# Reading a nanobody interface on a DUF6933 domain, one mutation at a time

The surface in question is a patch of neighbouring helices with a loop at its edge. It is rich in tyrosine and phenylalanine, with acidic side chains scattered among them and an arginine to one side. It belongs to a DUF6933 domain-containing protein from Algoriphagus, and the binder is a nanobody, a single antibody domain that reaches its target mostly through three loops, CDR1, CDR2 and CDR3.

Target: MTLSLYSSKKLLPHLGKKFVSENPEVDPNSVHPIYCWYADVYFLNRAKYLIICNEVSRFSLCLGPYKVDPKANFMNHFKKVLEEKLKEILPDYMDYFKSINGYGRLTQTHRGAMANLSRLKIDLDYSKSYYLAFENRQLDLPLDFEDQAETFTTRNGEKGYFRPAENFVRRWNDFKSEQMG

Starting nanobody: QVQLVESGGGSVQAGGSLRLSCAASGRTSSLVAMAWFRQAPGKERENVAVILLGLRKPYYAESVKGRFTISRDNAKNTVYLQMNSLKPEDTAVYYCAAFDPSSRSGVEAEDVAYWGQGTQVTVSS

Predicted starting complex, target first:
Amino acid sequence: MTLSLYSSKKLLPHLGKKFVSENPEVDPNSVHPIYCWYADVYFLNRAKYLIICNEVSRFSLCLGPYKVDPKANFMNHFKKVLEEKLKEILPDYMDYFKSINGYGRLTQTHRGAMANLSRLKIDLDYSKSYYLAFENRQLDLPLDFEDQAETFTTRNGEKGYFRPAENFVRRWNDFKSEQMG
Amino acid sequence: QVQLVESGGGSVQAGGSLRLSCAASGRTSSLVAMAWFRQAPGKERENVAVILLGLRKPYYAESVKGRFTISRDNAKNTVYLQMNSLKPEDTAVYYCAAFDPSSRSGVEAEDVAYWGQGTQVTVSS
């Protein structure tokens, strides 16, 4: 599997030419959506943070702080952070990474994933204001990120709520079952 | 358009409790946060409690911490303010407020997108 990343228009200049040259464009039909991730930039206290959302689960990560643009080998750093986070929620997380044999770049946006990141940026802005106004402290990324990213979501036309990490585990188990066939 | 309807106000002696409700209707899916403001006679409205609707994460003004609890009922688009250990200085008109993505911060009265009409709370000595 190719671990695949889409960069938003706002983020792409900060990843720079090396992101493009190091990560070949992938055909989205050749990669299972659980290996597809969508990234945007969030600015806080003169630093950049990358917020990265899984296509099928809405499970999200925060990378940074970056006072300057991310260095070369960004996908290695992303993979390392992802491994740390998946270790917390998947007993068999090593199987996710064992299947990765390369990195790829997605060039087509995903409406649902990017909408989730846009909503998360709004929630982060509000939390920043509330921490300052009511708790006399600053929002501290990436440490505070999990509290912000694991929101209940009501889908239009659906009855029920889910947490993104739980949804990632469910979709991973579905993918494993398909592979055993 | 969003409409907010408060209920649960009234009179109580110091040390008593009241529970306010705010039912939201209309295009409520765009809302980011809901809050309770209060306005005592001759004073400006102040934000006393706020809740992020996605996270259900509450925040409180120092004057009400430990006494007031804001909460949300997911099924009914209703936000509550449980007010315990009430003091005469809690006497005010209490307003439900809602914030949407056009709001800057979700803290100040000037950033409120939608107001309720208010409910009177009176705490006697």

Both chains are numbered sequentially from their first residue, not by an antibody scheme. Structures and outcomes alike are computed: a prediction model's view of the interface, not a laboratory assay, settles each verdict.

In the starting model, CDR1 reached the target's R119, I122 and Y126. CDR2 lay over Y130, Y131 and F134 and extended to D147, Q148, T151 and F152. CDR3 covered Y126, S129, Y130 and A133. Each candidate below changed one or two residues of the parent, meaning the best design so far, and only a candidate predicted to be better replaced it.

## 1. V to I at position 32, F to L at position 99

Against the parent, the variant with V to I at position 32 and F to L at position 99 was predicted to lose on affinity, by a plain margin. In CDR1, V32 had packed against the target's I122 and Y126; I32 kept both and added R119. In CDR3, L99 still packed against Y126, as F99 had. Elsewhere, K57 lost its hydrogen bond to Y131 and P101 its packing on I122. One possible reason is that leucine offers Y126 no aromatic ring, but the two mutations were not separated. The starting design remained the parent.

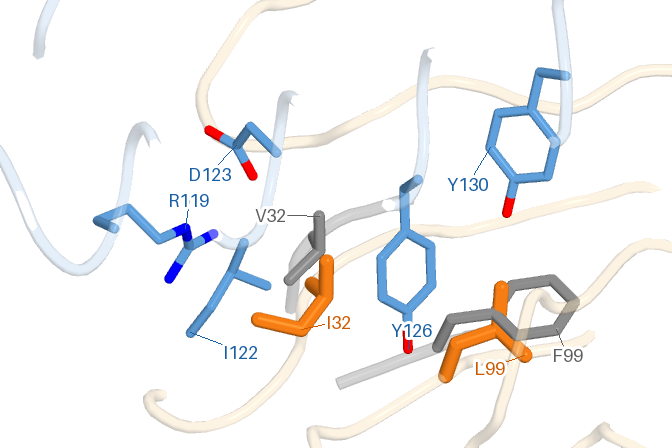
Gray marks the old side chains, orange the new ones and blue the target's residues in this close-up of V32I and F99L, with R119, I122, D123, Y126 and Y130 drawn. Only one of the repeated predictions is pictured each time, with dashes for its possible hydrogen bonds; some don't hold up in repeat predictions, and the text doesn't count them.

## 2. Y to R at position 59, S to G at position 105

With Y to R at position 59 and S to G at position 105, binding to the target appeared greatly diminished in the prediction. Y59, in CDR2, had packed among the target's Y130, Y131, F134 and E135, while S105, in CDR3, made only light contact with Y126, S129 and Y130. The model could not place the new complex with confidence, so there were no new contacts to interpret. Arginine swaps an aromatic ring for a charged, flexible chain, which may suit this aromatic patch poorly, though glycine at 105 could share the blame. The parent was unchanged.

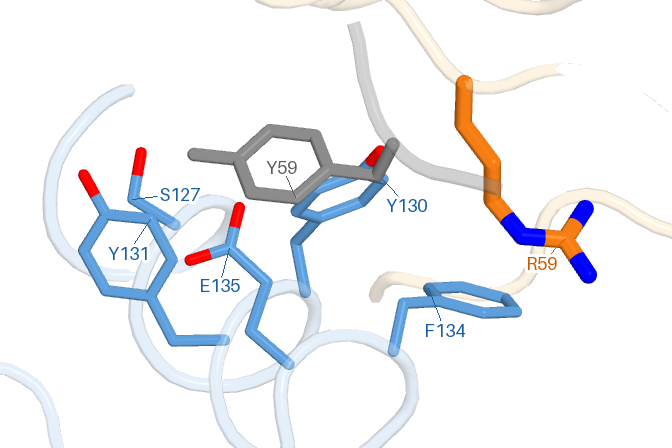
Close-up of Y59R, with the target's S127, Y130, Y131, F134 and E135 drawn.

## 3. A to M at position 33, G to R at position 54

I'd call A to M at position 33 with G to R at position 54 a predicted winner for binding the target, by a plain margin. G54, in CDR2, had only brushed F152. R54 formed a salt bridge with D123, hydrogen bonds to T151 and to its backbone, and packing against T151 and F152, despite sitting near the like-charged R119. In CDR1, M33 touched Y126 only lightly, where A33 had packed against it. The whole pose shifted, and K57 now packed on Y130 and Y131. The opposite charges of R54 and D123 probably helped, although the pair was tested together. This candidate became the new parent.

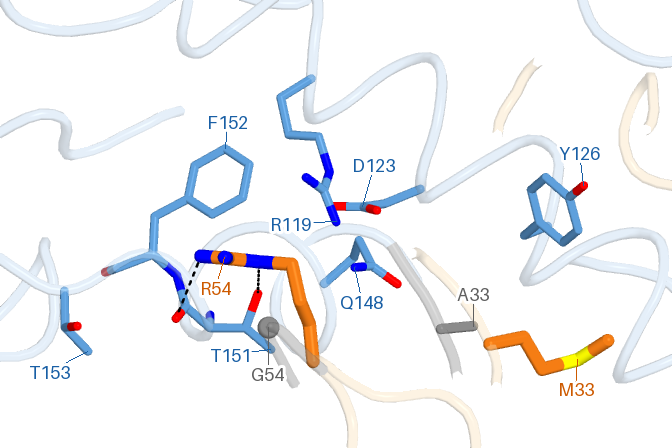
Close-up of G54R and A33M, with the target's R119, D123, Y126, Q148, T151, F152 and T153 drawn.

## 4. V to W at position 107

The interface with the target after V to W at position 107 was predicted to be much less stable. V107, in CDR3, had packed against S129 and F134. W107 kept both and added A133, so the mutated residue itself gained contact. Its neighbours paid: V50 lost F134, F99 lost Y126 and S105 lost D125. The likely reason is size, with the bulky tryptophan crowding out surrounding contacts. The parent stayed in place.

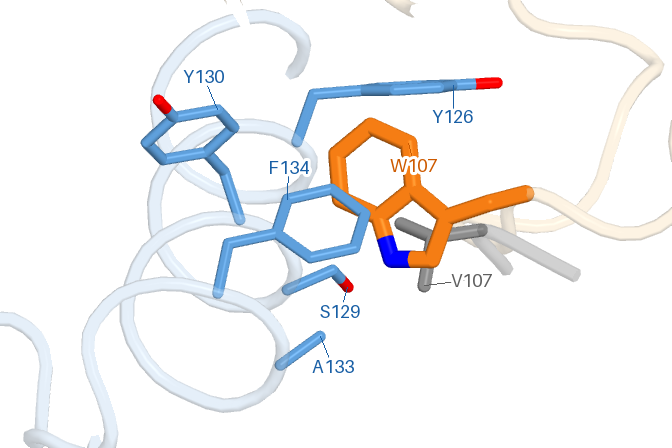
Close-up of V107W, with the target's Y126, S129, Y130, A133 and F134 drawn.

## 5. S to R at position 30, D to P at position 100

For the variant with S to R at position 30 and D to P at position 100, the predicted binding affinity declined, plainly but not drastically. S30, in CDR1, had grazed R119; R30 held no steady contact. In CDR3, P100 preserved the backbone hydrogen bond to Y126 that D100 had made, and S102 gained two hydrogen bonds to the same tyrosine. Against that, F99 and L52 stopped packing on Y126, and L55 left D147. The lost hydrophobic packing may have outweighed the new polar contacts, but neither mutation can be singled out. The parent carried on unchanged.

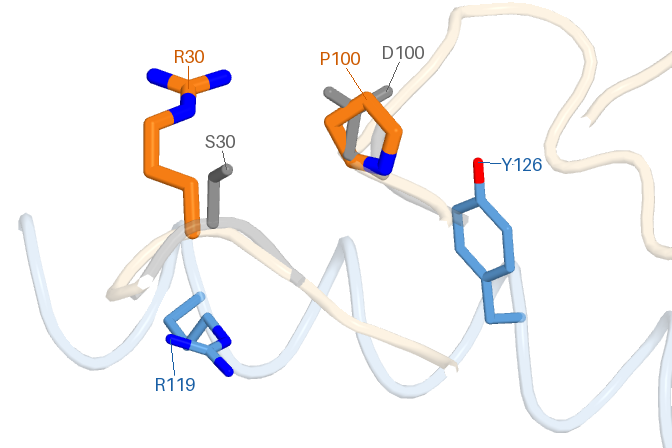
Close-up of D100P and S30R, with the target's R119 and Y126 drawn.

## 6. K to L at position 57

Against the parent, the K to L variant at position 57 was predicted to lose heavily on affinity. K57, in CDR2, had packed on Y130 and Y131 while forming a salt bridge with E135. L57 kept the packing but lost the salt bridge. R54 picked up a hydrogen bond to the backbone of Q148 and packing on D123, without rescuing the result. Since leucine carries no charge to pair with E135, the missing salt bridge is the likeliest explanation. The lysine stayed.

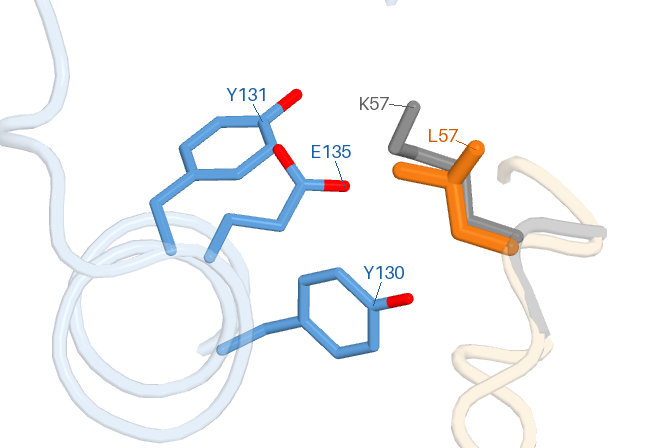
Close-up of K57L, with the target's Y130, Y131 and E135 drawn.

## 7. L to P at position 31, P to I at position 58

With L to P at position 31 and P to I at position 58, binding appeared diminished in the prediction, by a plain margin. L31, in CDR1, had made a backbone hydrogen bond to R119; P31 had no steady contact, and nearby S29 lost its own backbone bond to R119. In CDR2, I58 kept the backbone hydrogen bond to Y130 that P58 had made. L52 also let go of Y126, and R54 lost a hydrogen bond to T151. Losing both CDR1 bonds to R119 probably mattered, though isoleucine's share is unknown. The parent was retained.

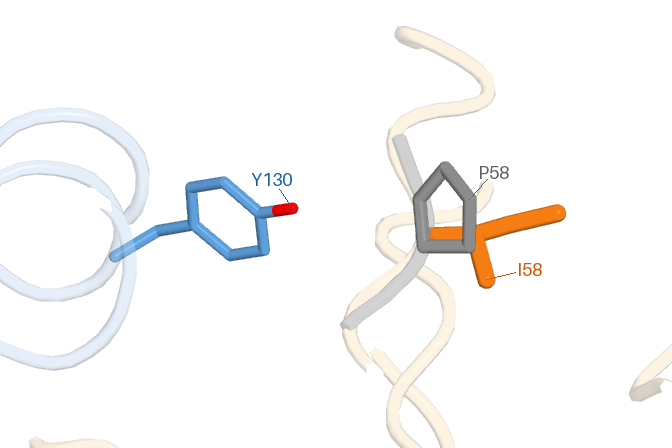
Close-up of P58I, with the target's Y130 drawn.

## 8. Y to M at position 59

I'd call Y to M at position 59 a clear loser for binding the target, as far as the model can tell. Y59 had packed against Y130 and F134 from CDR2. With methionine there, the model settled on no reliable arrangement of the two proteins. Methionine is greasy and flexible, with neither tyrosine's ring nor its polar group, and losing one or both may explain the drop. Here the mutation stood alone, so the predicted loss belongs to it. Y59 remained in the parent.

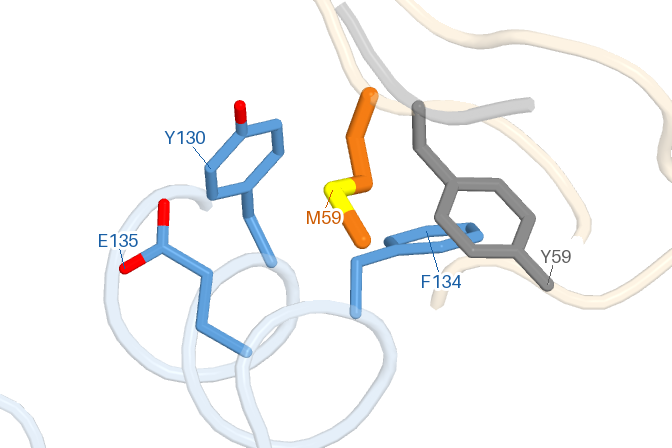
Close-up of Y59M, with the target's Y130, F134 and E135 drawn.

## 9. L to T at position 55

The interface after L to T at position 55 was predicted to be far less stable. L55, in CDR2, had packed on D147 and Q148; T55 reached only Q148. The disturbance spread: L52 lost Y126, R54 lost a hydrogen bond to T151, and S105 lost its backbone bond to Y126, while R104 gained one there. Threonine is smaller and more polar than leucine, so it probably filled this spot less well. The parent kept its leucine.

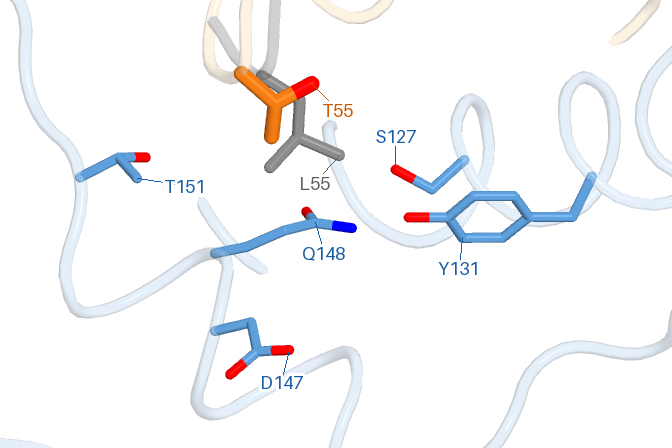
Close-up of L55T, with the target's S127, Y131, D147, Q148 and T151 drawn.

## 10. R to G at position 54, F to K at position 99

For the variant with R to G at position 54 and F to K at position 99, the predicted affinity declined sharply. R54 had supplied the salt bridge with D123 and the contacts with T151 and F152, and F99 had packed on Y126 from CDR3. The model could no longer dock the pair convincingly. Glycine has no side chain to replace any of R54's contacts, a plausible cause, but lysine at 99 also replaced an aromatic ring with a charge. The parent kept both original residues.

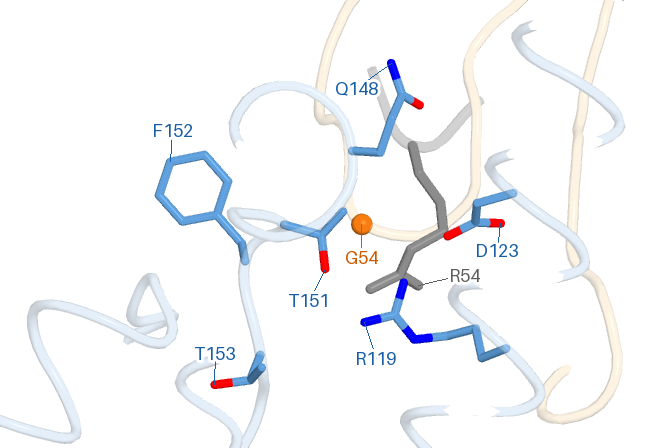
Close-up of R54G, with the target's R119, D123, Q148, T151, F152 and T153 drawn.

## 11. P to S at position 58

Against the parent, the P to S variant at position 58 was predicted to win on affinity, by a plain margin. S58, in CDR2, made the same backbone hydrogen bond to Y130 as P58 had, so its own contact does not explain the gain. The differences lay beside it: V50 now packed on Y130, and Y59 added a backbone hydrogen bond to that residue. This firmer hold on Y130 may account for the improvement. S58 was carried forward in a new parent.

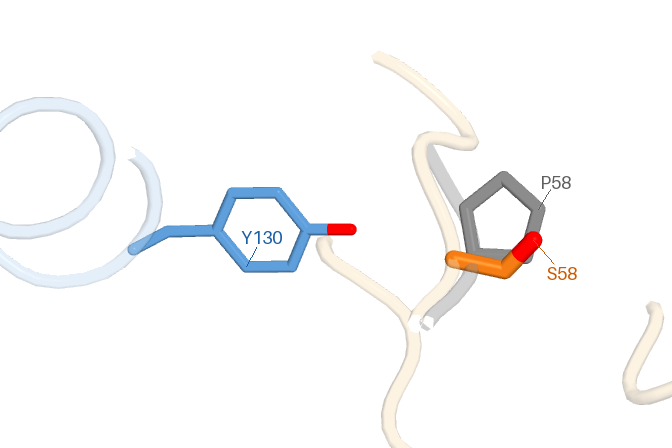
Close-up of P58S, with the target's Y130 drawn.

## 12. Y to N at position 59, S to L at position 105

With Y to N at position 59 and S to L at position 105, binding to the target appeared plainly enhanced in the prediction. In CDR2, N59 still packed on Y130 and F134. It gave up the backbone hydrogen bond to Y130, but its side chain formed one to the backbone of F134. In CDR3, S105 had made backbone hydrogen bonds to Y126 and S129; L105 lost these, kept D125 and packed on Y126. Asparagine's polar side chain and leucine's greasy one may each have helped, but the test did not separate them. Both entered the new parent.

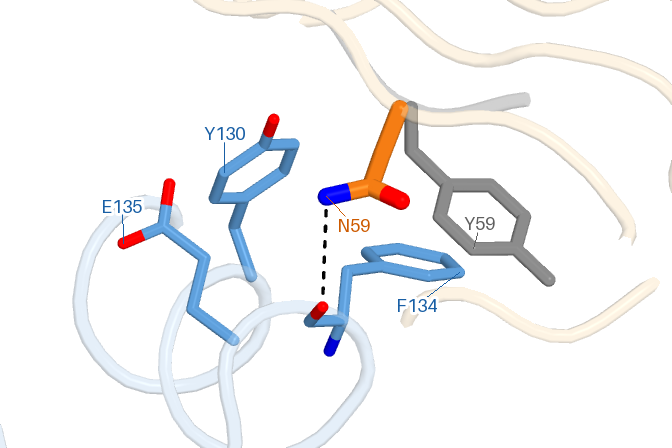
Close-up of Y59N, with the target's Y130, F134 and E135 drawn.

## 13. N to D at position 59, F to L at position 99

I'd call N to D at position 59 with F to L at position 99 a strong loser for binding the target, on the model's evidence. N59 had packed on Y130 and F134 and bonded to the backbone of F134, while F99 had packed on Y126. Neither replacement could be assigned contacts, because the predicted placement was unreliable. Aspartate is close to asparagine in size but negatively charged, and the target's acidic E135 lies nearby, so repulsion may have contributed. Leucine at 99 remains an equally open suspect. The parent stood.

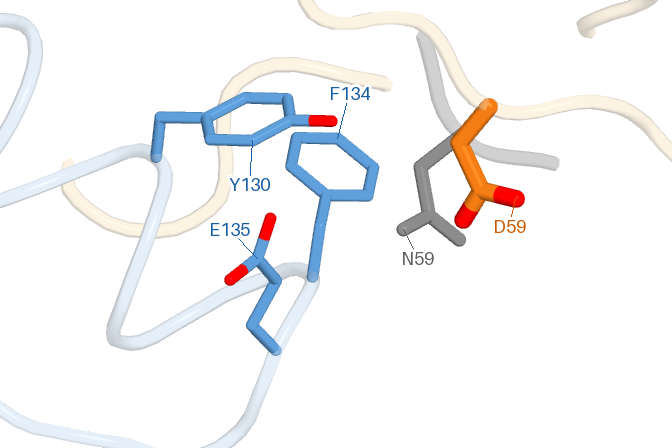
Close-up of N59D, with the target's Y130, F134 and E135 drawn.

## 14. P to W at position 101

The interface with the target after P to W at position 101 was predicted to be much less stable. In CDR3, W101 packed on I122 just as P101 had. The damage appeared elsewhere: L31 lost its backbone hydrogen bond to R119, L52 its packing on Y126, and R54 its hydrogen bond to the backbone of T151. Tryptophan's extra bulk probably disturbed the fit around it. P101 was kept.

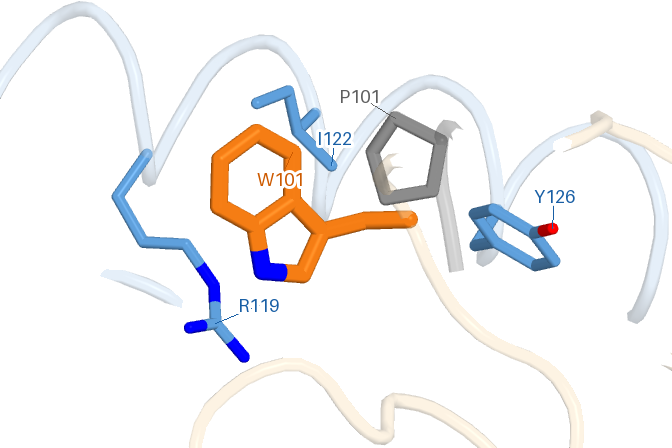
Close-up of P101W, with the target's R119, I122 and Y126 drawn.

## 15. V to D at position 107

For the V to D variant at position 107, the predicted binding affinity declined by a large margin. V107 had packed on S129 and F134 from CDR3, whereas D107 kept no steady contact with the target. V50 also lost Y130, L52 lost Y126, and N59 lost its hydrogen bond to the backbone of F134. A charged side chain is a poor substitute for a greasy one beside F134, which likely explains the loss. The parent held.

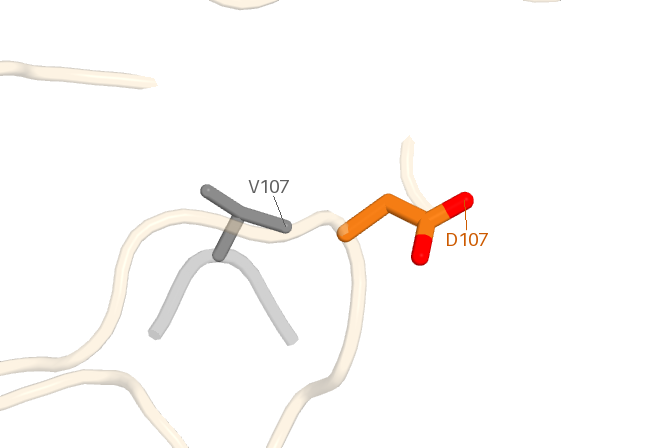
Close-up of V107D, with the old binder laid onto the new pose and no target residue close enough to be drawn.

## 16. L to D at position 31, N to Y at position 59

Against the parent, the variant with L to D at position 31 and N to Y at position 59 was predicted to lose badly on affinity. D31 had no steady contact, and the backbone hydrogen bonds from L31 and S29 to R119 both vanished. Y59 packed on Y130 and F134 as N59 had, but without the hydrogen bond to the backbone of F134. L105 also lost Y126, although M33 and F99 gained contacts there. The missing hydrogen bonds in CDR1 and CDR2 offer a reasonable explanation, with the two mutations' shares unresolved. The parent was unchanged.

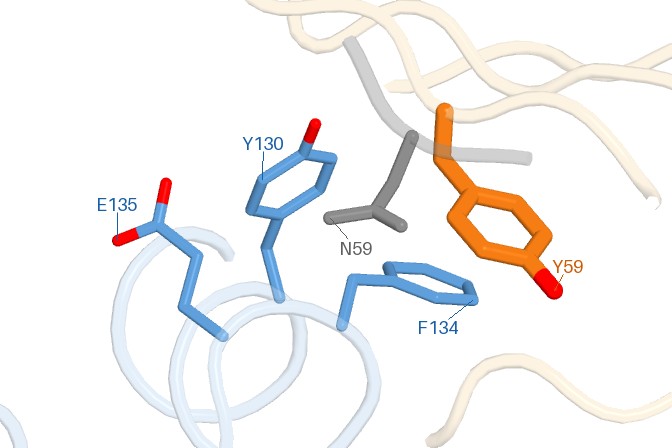
Close-up of N59Y, with the target's Y130, F134 and E135 drawn.

## 17. S to E at position 30, V to L at position 50

With S to E at position 30 and V to L at position 50, binding appeared strongly diminished in the prediction. The mutated residues themselves give little clue: E30 grazed R119 as S30 had, and L50 packed on Y130 and F134 as V50 had. Around them, R54 lost its packing on F152 and its hydrogen bond to the backbone of T151, and N59 lost its bond to the backbone of F134. Leucine's slightly larger size may have nudged CDR2, but the contacts do not settle the matter. The parent kept S30 and V50.

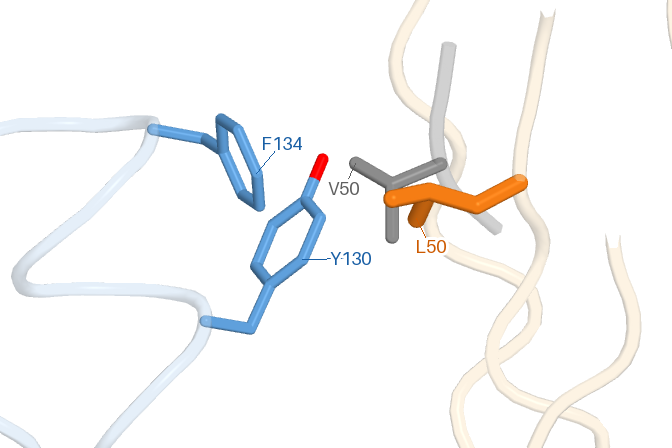
Close-up of V50L, with the target's Y130 and F134 drawn.

## The final design

The best design overall was the parent formed by Y59N and S105L. It differs from the starting nanobody by A33M, G54R, P58S, Y59N and S105L, and it was predicted to bind far better than that start.

Final nanobody: QVQLVESGGGSVQAGGSLRLSCAASGRTSSLVMMAWFRQAPGKERENVAVILLRLRKSNYAESVKGRFTISRDNAKNTVYLQMNSLKPEDTAVYYCAAFDPSSRLGVEAEDVAYWGQGTQVTVSS

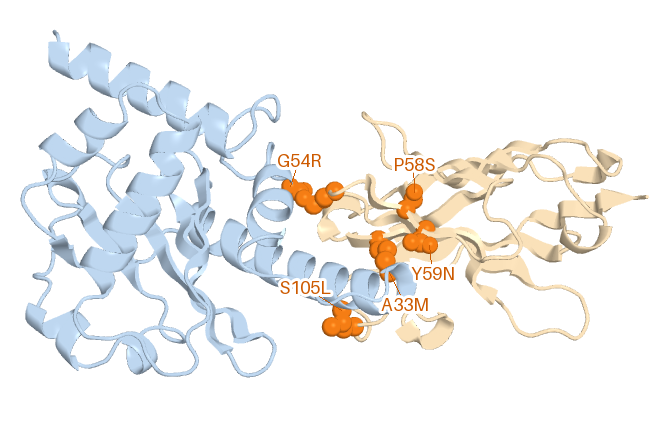
The whole final complex, with the target in pale blue, the binder in pale orange and the side chains that differ from the start as orange spheres.

## What this target wants from a binder

The predictions favor a CDR2 that combines charge, polarity and grease. At position 54, arginine suits the target's D123, T151 and F152, although it arrived with A33M and its removal was tested alongside F99K. At 57, lysine is favored over leucine. Its acidic partner varied between models, and the final one shows no salt bridge there, so its packing on Y130 and Y131 matters too. At 55, leucine is favored over threonine, and at 58, serine over proline.

Position 59 is demanding. Asparagine, which can pack on Y130 and F134 and bond to the backbone of F134, is the predicted preference, but it came in with S105L. Methionine failed on its own in the earlier tyrosine background; arginine, aspartate and a return to tyrosine failed only in company.

In CDR3, the predictions favor a compact, greasy valine at 107, since both tryptophan and aspartate cost a great deal there, and proline rather than tryptophan at 101. An aromatic residue at 99 seems advisable against Y126: leucine and lysine never did well, though always with a partner mutation. Leucine at 105 is promising on the same shared evidence as N59.

In CDR1, it seems wise to protect the backbone hydrogen bonds from S29 and L31 to R119, which disappeared in both losing pairs that changed position 31. What to avoid, then, is extra bulk where the fit is already close, charge placed against the greasy patch, and the loss of polar contacts at its rim.